Interviewer: The target is the TIR domain of mouse Toll-like receptor 12, with this sequence: FLFDVFVSHCRQDQGWVIEELLPALEGFLPAGLGLRLCLPERDFEPGKDVVDNVVDSMLSSRTTLCVLSGQALCNPRCRLELRLATSLLLAAPSPPVLLLVFLEPISRHQLPGYHRLARLLRRGDYCLWPEEEERKSGFWTWLRSRL

The starting design is a 94-residue minibinder: GLEEVHLRIGRVINMLRQGARPSPLIREIERAIREAERALRRARERGASEETIEGLRQLIRDLEELRGAIRRGELSPEVSKEFQRRLLRATLID

Co-folded model of the target and the binder:
């Protein structure tokens, strides 16, 4: 794989991706090598069809990480990315190739295709970003263990 | 729905990514073709859109082309990636 993780996120959540996710994954792995992240704002080809960029990024990445907020669920590209990820990744029994990170509490009625996600949710392939600073280290421990 | 078709497509894509041997891969492609043909018949009976009907026809052609490439020993990494791309896009058919 060209990348370890494709990071699906909306523009409104880019600050969290740049300021929290990127340093935690690229700089601190015990193997001494950072994960190779695929970010739309950095790695998409300009002028290429958006669907082709998404498809190529998912197929070139070992894992897809969907960063979900209320804004991301209203974003057409993020909804497309989630649809494609559920179609590809729910047919793959193991290892988990789709992880969900919720930046805020989101009800299951807000998730497109919830019935397709039910198996992933039962496996615990998701985590909520905590509000409390003291709980954030546990979040990173969880995320790194799944990557 | 097209849920069974999408699951079959996903399985073919993952077998391609894993470098599955030709015989199991061809069997799964043949299952995907049969499911897509059933879905096409159901879509015509219920009066589905032209886009849905043509999407299913194109999916069947892509699966047949993939099967042919495997039988001829012509599935290079580049050709495999192109079929993975086409098939993943096909999961957007409604």
């Amino acid at each position: 794989f060209l990348f370890d993780v494709f990071v699906s996120h909306c523009r409104q959540d880019q600050g969290w991706v740049i300021e929290e996710l990127l340093p935690a994954l690229e700089g601190f792995l015990p193997a001494g090598l950072g994960l190779r992240l695929c970010l739309p704002e950095r790695d998409f080809e300009p002028g290429k069809d958006v669907v082709d960029n998404v498809v190529d990024s998912m197929l070139s990445s070992r894992t897809t990480l969907c960063v979900l907020s209320g804004q991301a669920l209203c974003n057409p590209r993020c909804r497309l990315e989630l649809r494609l990820a559920t179609s590809l990744l729910l047919a793959a029994p193991s290892p988990p190739v789709l992880l969900l990170v919720f930046l805020e509490p989101i009800s299951r009625h807000q998730l497109p295709g919830y019935h397709r996600l039910a198996r992933l949710l039962r496996r615990g392939d998701y985590c909520l970003w905590p509000e409390e600073e003291e709980r954030k280290s546990g979040f990173w421990t969880w995320l790194r263990s799944r990557l | 729905g097209l849920e069974e078709v999408h699951l079959r497509i996903g399985r073919v894509i993952n077998m391609l990514r894993q470098g599955a041997r030709p015989s199991p891969l061809i069997r799964e492609i043949e299952r995907a073709i049969r499911e897509a043909e059933r879905a096409l018949r159901r879509a015509r009976e219920r009066g589905a859109s032209e886009e849905t009907i043509e999407g299913l026809r194109q999916l069947i052609r892509d699966l047949e082309e993939l099967r042919g490439a495997i039988r001829r020993g012509e599935l290079s990494p580049e050709v495999s990636k192109e079929f993975q791309r086409r098939l993943l896009r096909a999961t957007l058919i409604d």

Where does it sit?

Designer: Its first and fourth helices cover a mostly helical site, where the target's hydrophobic V55, L59, L84 and L88 lie between acidic D49, D52 and D56 and basic R83 and R116. All structures and binding outcomes here are computed predictions, not experimental measurements.

Interviewer: What does the binder mutation H6K do, in helix 1?

Designer: It leaves the ranking about level. H6 hydrogen-bonds to target R116, whereas lysine puts a positive charge near target R83. The starting design remains the reference, meaning the best so far, on which each variant is built.

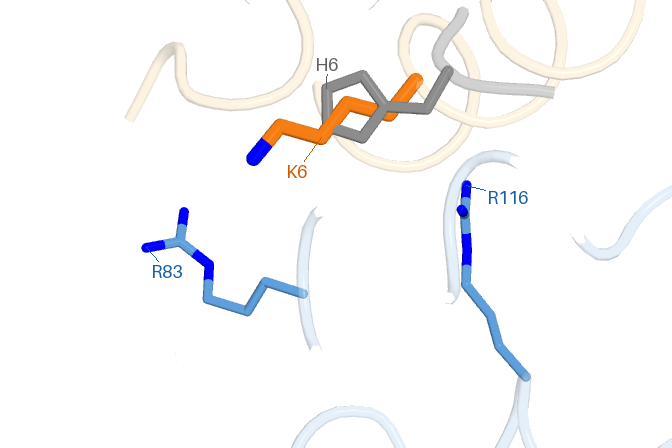
H6K near target R83 and R116, with the old side chain gray, the new one orange and target residues blue. The close-ups each come from a single predicted structure, whose polar contacts are dashed; the description keeps to bonds found in a majority of the models.

Interviewer: And I29T together with K81F?

Designer: That variant ranks higher and becomes the reference. Position 29, in helix 2, has no lasting target contact either way. In helix 4, F81 lies against target L59 as lysine did, and binder L92 gains packing against target R83. An aromatic ring may suit L59 better, but neither mutation is tested alone.

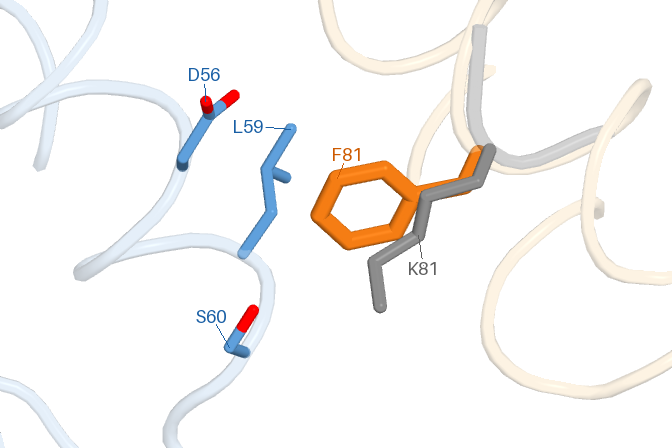
K81F beside target D56, L59 and S60.

Interviewer: What about L7F with R85W?

Designer: The pair is predicted to impair binding severely. Neither residue at position 7 steadily touches the target. W85 still packs in the site and hydrogen-bonds to target D56, but arginine's salt bridges to target D52 and D56 vanish, as do those from binder R89 to target D49 and binder E3 to target R116. Lost charge pairing is a plausible cause, though L7F may contribute.

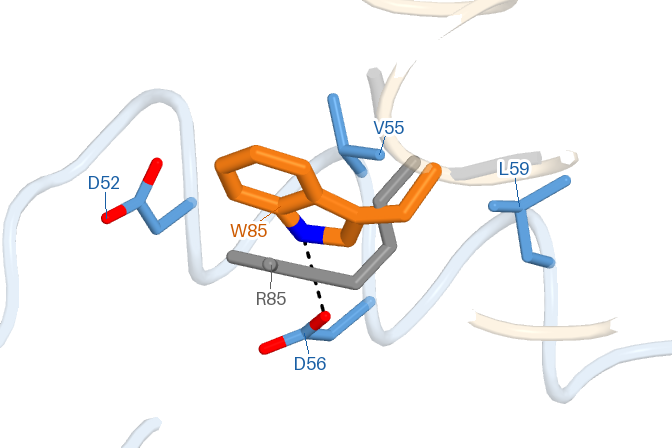
R85W among target D52, V55, D56 and L59.

Interviewer: How does A32L fare, in helix 2?

Designer: It ranks lower. Neither side chain has a stable target contact. Elsewhere, binder E3 gains a hydrogen bond to target H115 and binder L92 loses its packing against target R83, which does not clearly explain the drop.

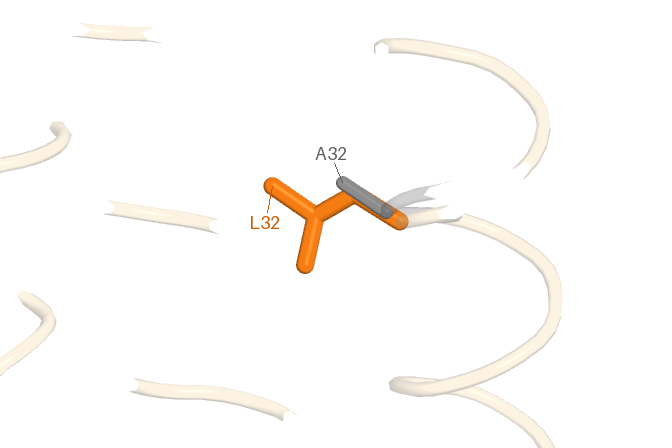
A32L, with no target residue close enough to draw.

Interviewer: And R89H, in helix 4?

Designer: Predicted binding is essentially unchanged, so R89 stays. Histidine trades salt bridges with target D49 and D52 for a hydrogen bond to D52 and added packing against target V55, which may compensate.

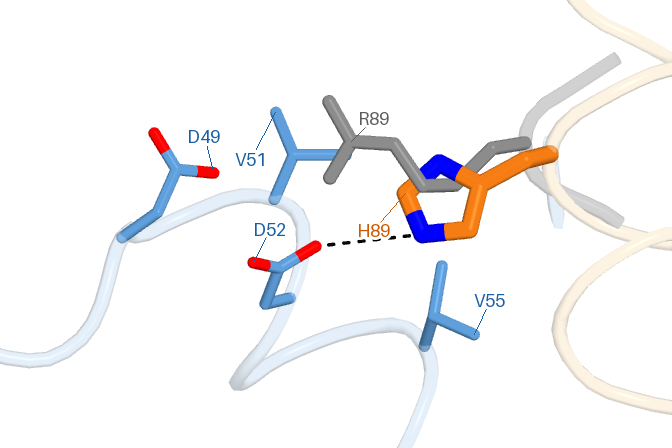
R89H beside target D49, V51, D52 and V55.

Interviewer: What happens with G10A, in helix 1?

Designer: It is predicted to improve binding and is carried forward. Glycine only grazes target S87, while alanine also brushes target L90 and A91. Binder R11 now rests against A91, and binder E3 hydrogen-bonds to target H115. The methyl group may fill a small gap and steady the helix.

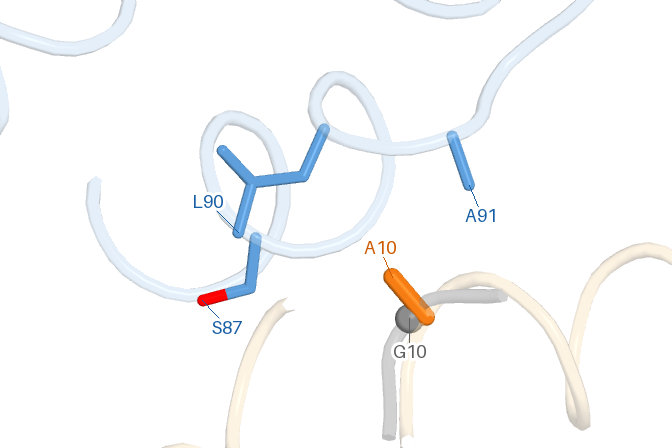
G10A facing target S87, L90 and A91.

Interviewer: And N14Q, a turn further along?

Designer: It ranks about the same and is not kept. Asparagine skims target A91 and A92, and the longer glutamine packs against A91 without evident benefit.

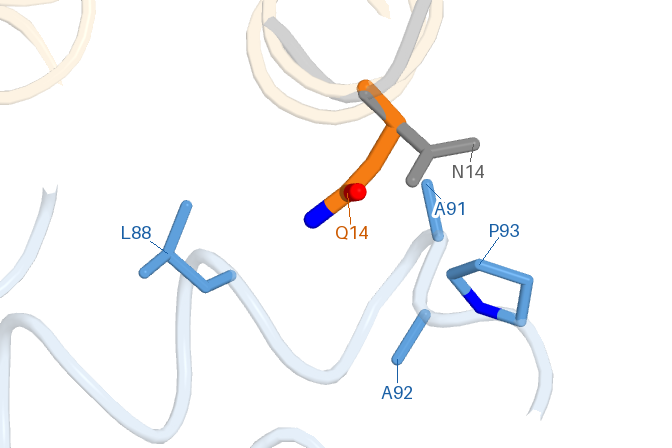
N14Q near target L88, A91, A92 and P93.

Interviewer: What does H6K do on the current reference?

Designer: Here it ranks higher and joins the reference. Lysine gives up the hydrogen bond to target R116 and sits near that like charge, and binder D94 loses its salt bridge to target R83. However, binder A10 now packs against target L90 and A91. That closer fit may outweigh the costs, and it could explain why the same mutation is neutral in the starting design, which has glycine at position 10.

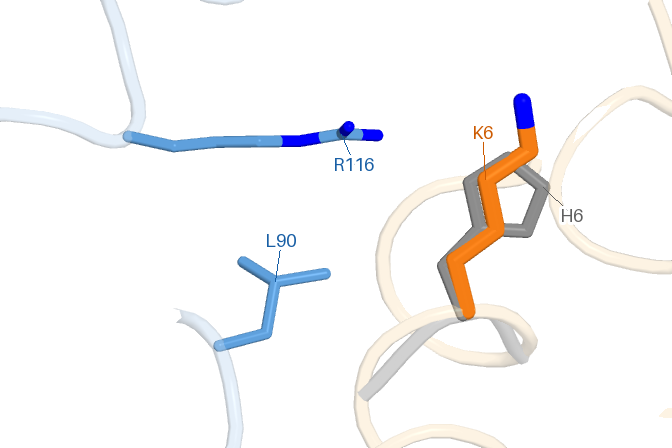
H6K beside target L90 and R116.

Interviewer: How about R11T?

Designer: That mutation is predicted to impair binding. Binder R11 leans on target A91, and threonine, probably too short, loses that contact. The variant falls behind even though binder D94 regains its salt bridge.

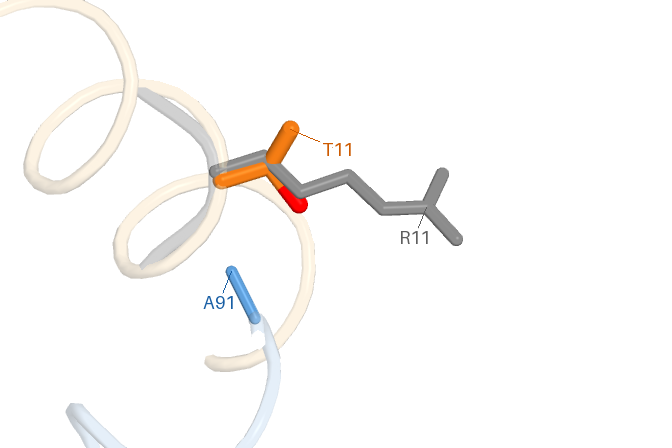
R11T near target A91.

Interviewer: And R17I, also in helix 1?

Designer: It ranks far lower. Arginine lies against target F1 and hydrogen-bonds to the backbone of target L59 and S61. Isoleucine's side chain cannot form those bonds and makes only glancing contact with F1 and L59. Binder A10 also loses its packing, suggesting that R17 holds the helix in place.

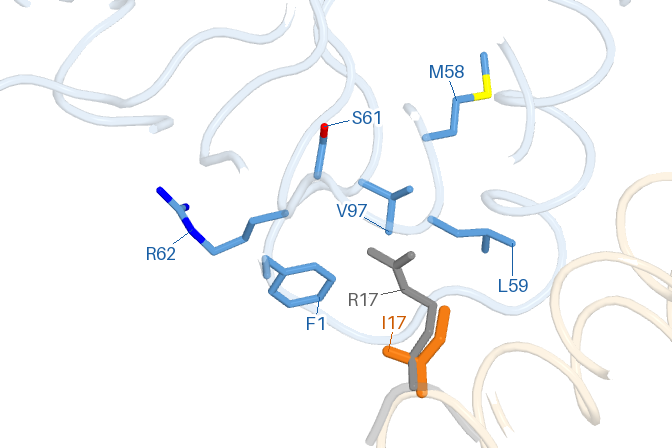
R17I with target F1, L59, S61 and their neighbors.

Interviewer: What about L7I combined with N14Q?

Designer: The ranking hardly moves, so the reference stands. Binder L7 by now packs against target L90, and isoleucine does likewise. Q14 turns light contact with target A91 and P93 into packing, again with no apparent gain.

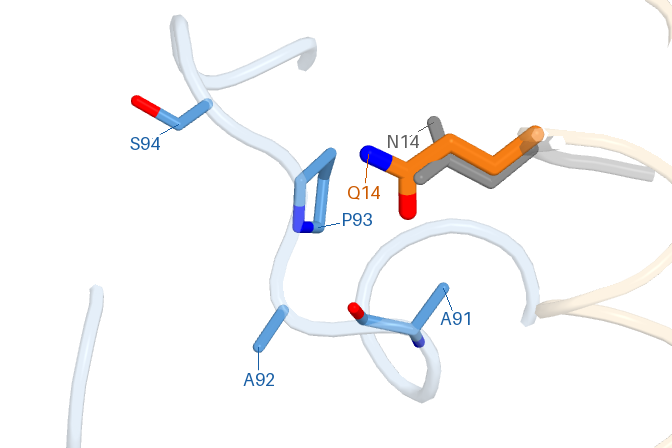
N14Q beside target A91, A92, P93 and S94.

Interviewer: And L92R, in helix 4?

Designer: Predicted binding is greatly impaired. Leucine nestles against target L80, R83 and L84. The arginine variant cannot be placed reliably, so its contacts are unknown. Presumably a positive charge is poorly suited to two leucines and another arginine.

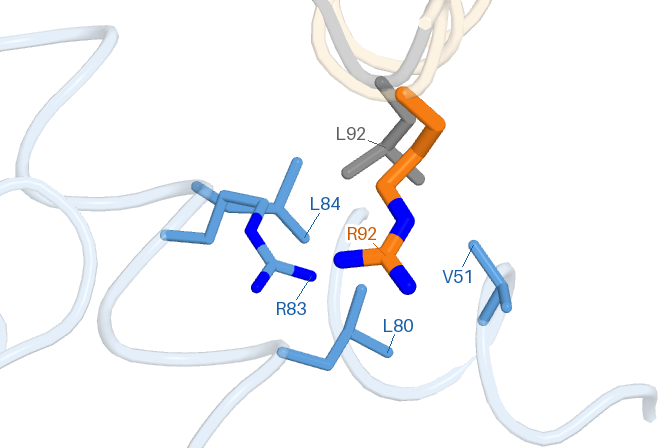
L92R laid onto the earlier design's pose, near target V51, L80, R83 and L84.

Interviewer: What do Q84K and L88F do together in the binder?

Designer: They rank lower. Position 84 touches target L59 either way. F88 keeps leucine's contacts with target V55, L59, L84 and L88 and adds M58, but binder R17 loses its backbone hydrogen bonds and binder R85 leaves target L59. The larger ring may wedge the surfaces apart, although Q84K could share the blame.

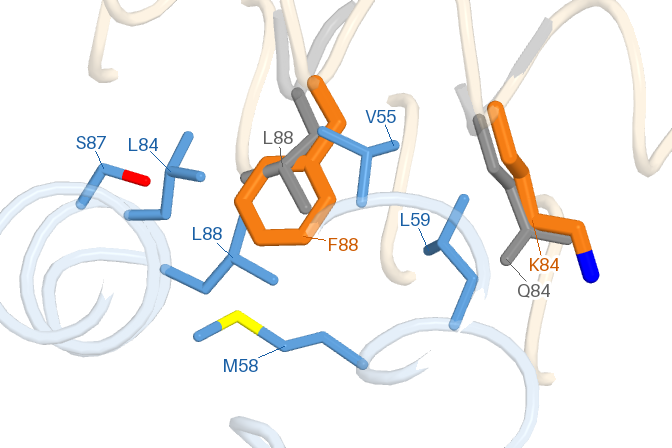
L88F and Q84K against target V55, M58, L59, L84, S87 and L88.

Interviewer: And E3Y with N14A?

Designer: This variant ranks much lower. Binder E3 hydrogen-bonds to target H115 and forms a salt bridge with target R116, while tyrosine finds no steady partner. Position 14 remains marginal. Binder L7, R11 and I13 all lose their packing, so helix 1 seems to loosen. I suspect the missing glutamate, but the two effects cannot be separated.

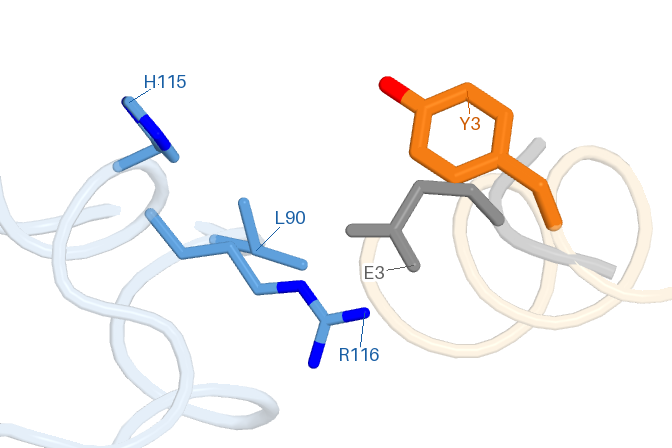
E3Y near target L90, H115 and R116.

Interviewer: How does A10L with R85V fare?

Designer: It is predicted to impair binding sharply. L10 contacts target S87 and A91 instead of L90 and A91, and binder L7 and R11 lose their packing. V85 reaches only target V55, giving up both salt bridges. Crowding at position 10, lost charge at 85, or both could be responsible.

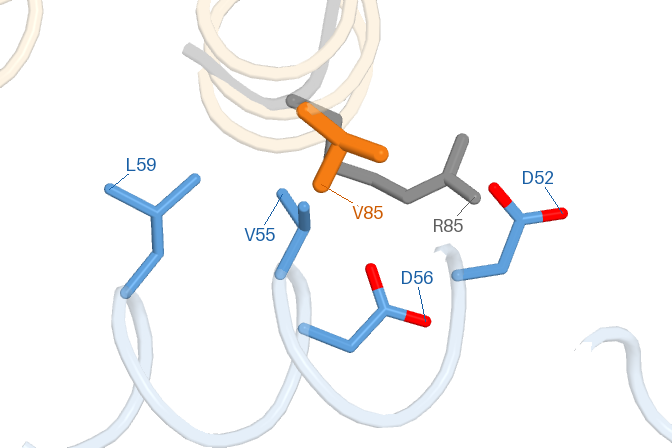
R85V beside target D52, V55, D56 and L59.

Interviewer: What about binder L88R?

Designer: It ranks far below the reference. Leucine sits amid target V55, L59, L84 and L88, and with arginine no dependable bound arrangement emerges. Burying a charge in that hydrophobic patch is probably too costly.

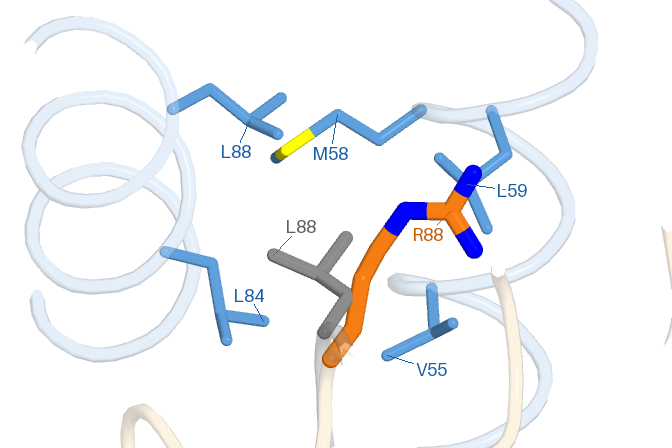
L88R laid onto the earlier design's pose, among target V55, M58, L59, L84 and L88.

Interviewer: And R17K?

Designer: A large loss of binding is predicted. Lysine keeps the charge and the contact with target F1, but not the hydrogen bonds to the backbone of target L59 and S61. Taken with R17I, this suggests that the position needs the reach and hydrogen-bond donors of arginine's guanidinium group.

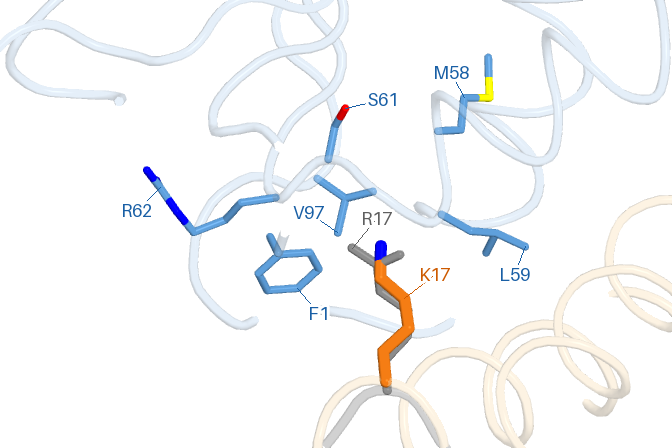
R17K with target F1, L59, S61 and their neighbors.

Interviewer: Which design is best overall?

Designer: The one carrying H6K, G10A, I29T and K81F, which ranks far higher than the start and has a confidently predicted interface: GLEEVKLRIARVINMLRQGARPSPLIRETERAIREAERALRRARERGASEETIEGLRQLIRDLEELRGAIRRGELSPEVSFEFQRRLLRATLID

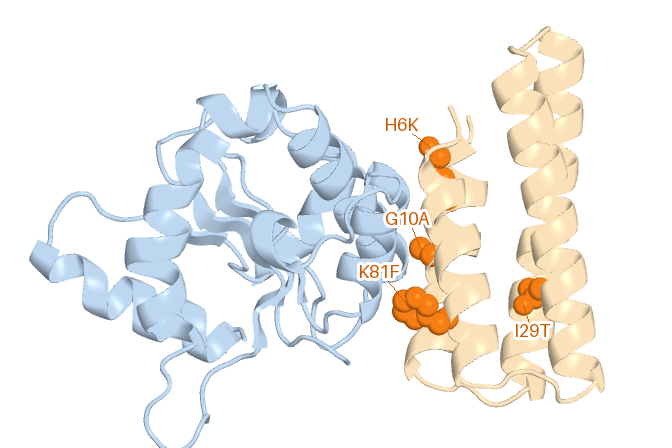
The final complex, with the target pale blue, the binder pale orange and the side chains changed by H6K, G10A, I29T and K81F as orange spheres.

Interviewer: So what does this target want from a binder?

Designer: On helix 4, the predictions favor leucines at binder positions 88 and 92 over the hydrophobic patch, and disfavor arginine at either. They also favor F81 against target L59 and R85 beside the target's aspartates, though that evidence comes from paired mutations. Position 89 accepts histidine as well as arginine.

On helix 1, they favor R17 bonding to the target backbone, R11 reaching target A91, and a small alanine at 10, with K6 helping in a design that already has that alanine. Binder E3 probably matters opposite target H115 and R116, while extra packing at position 14 brings no gain. They argue against replacing R17, even with lysine, against leucine at 32 and, less certainly, against bulkier side chains at 10 and 88.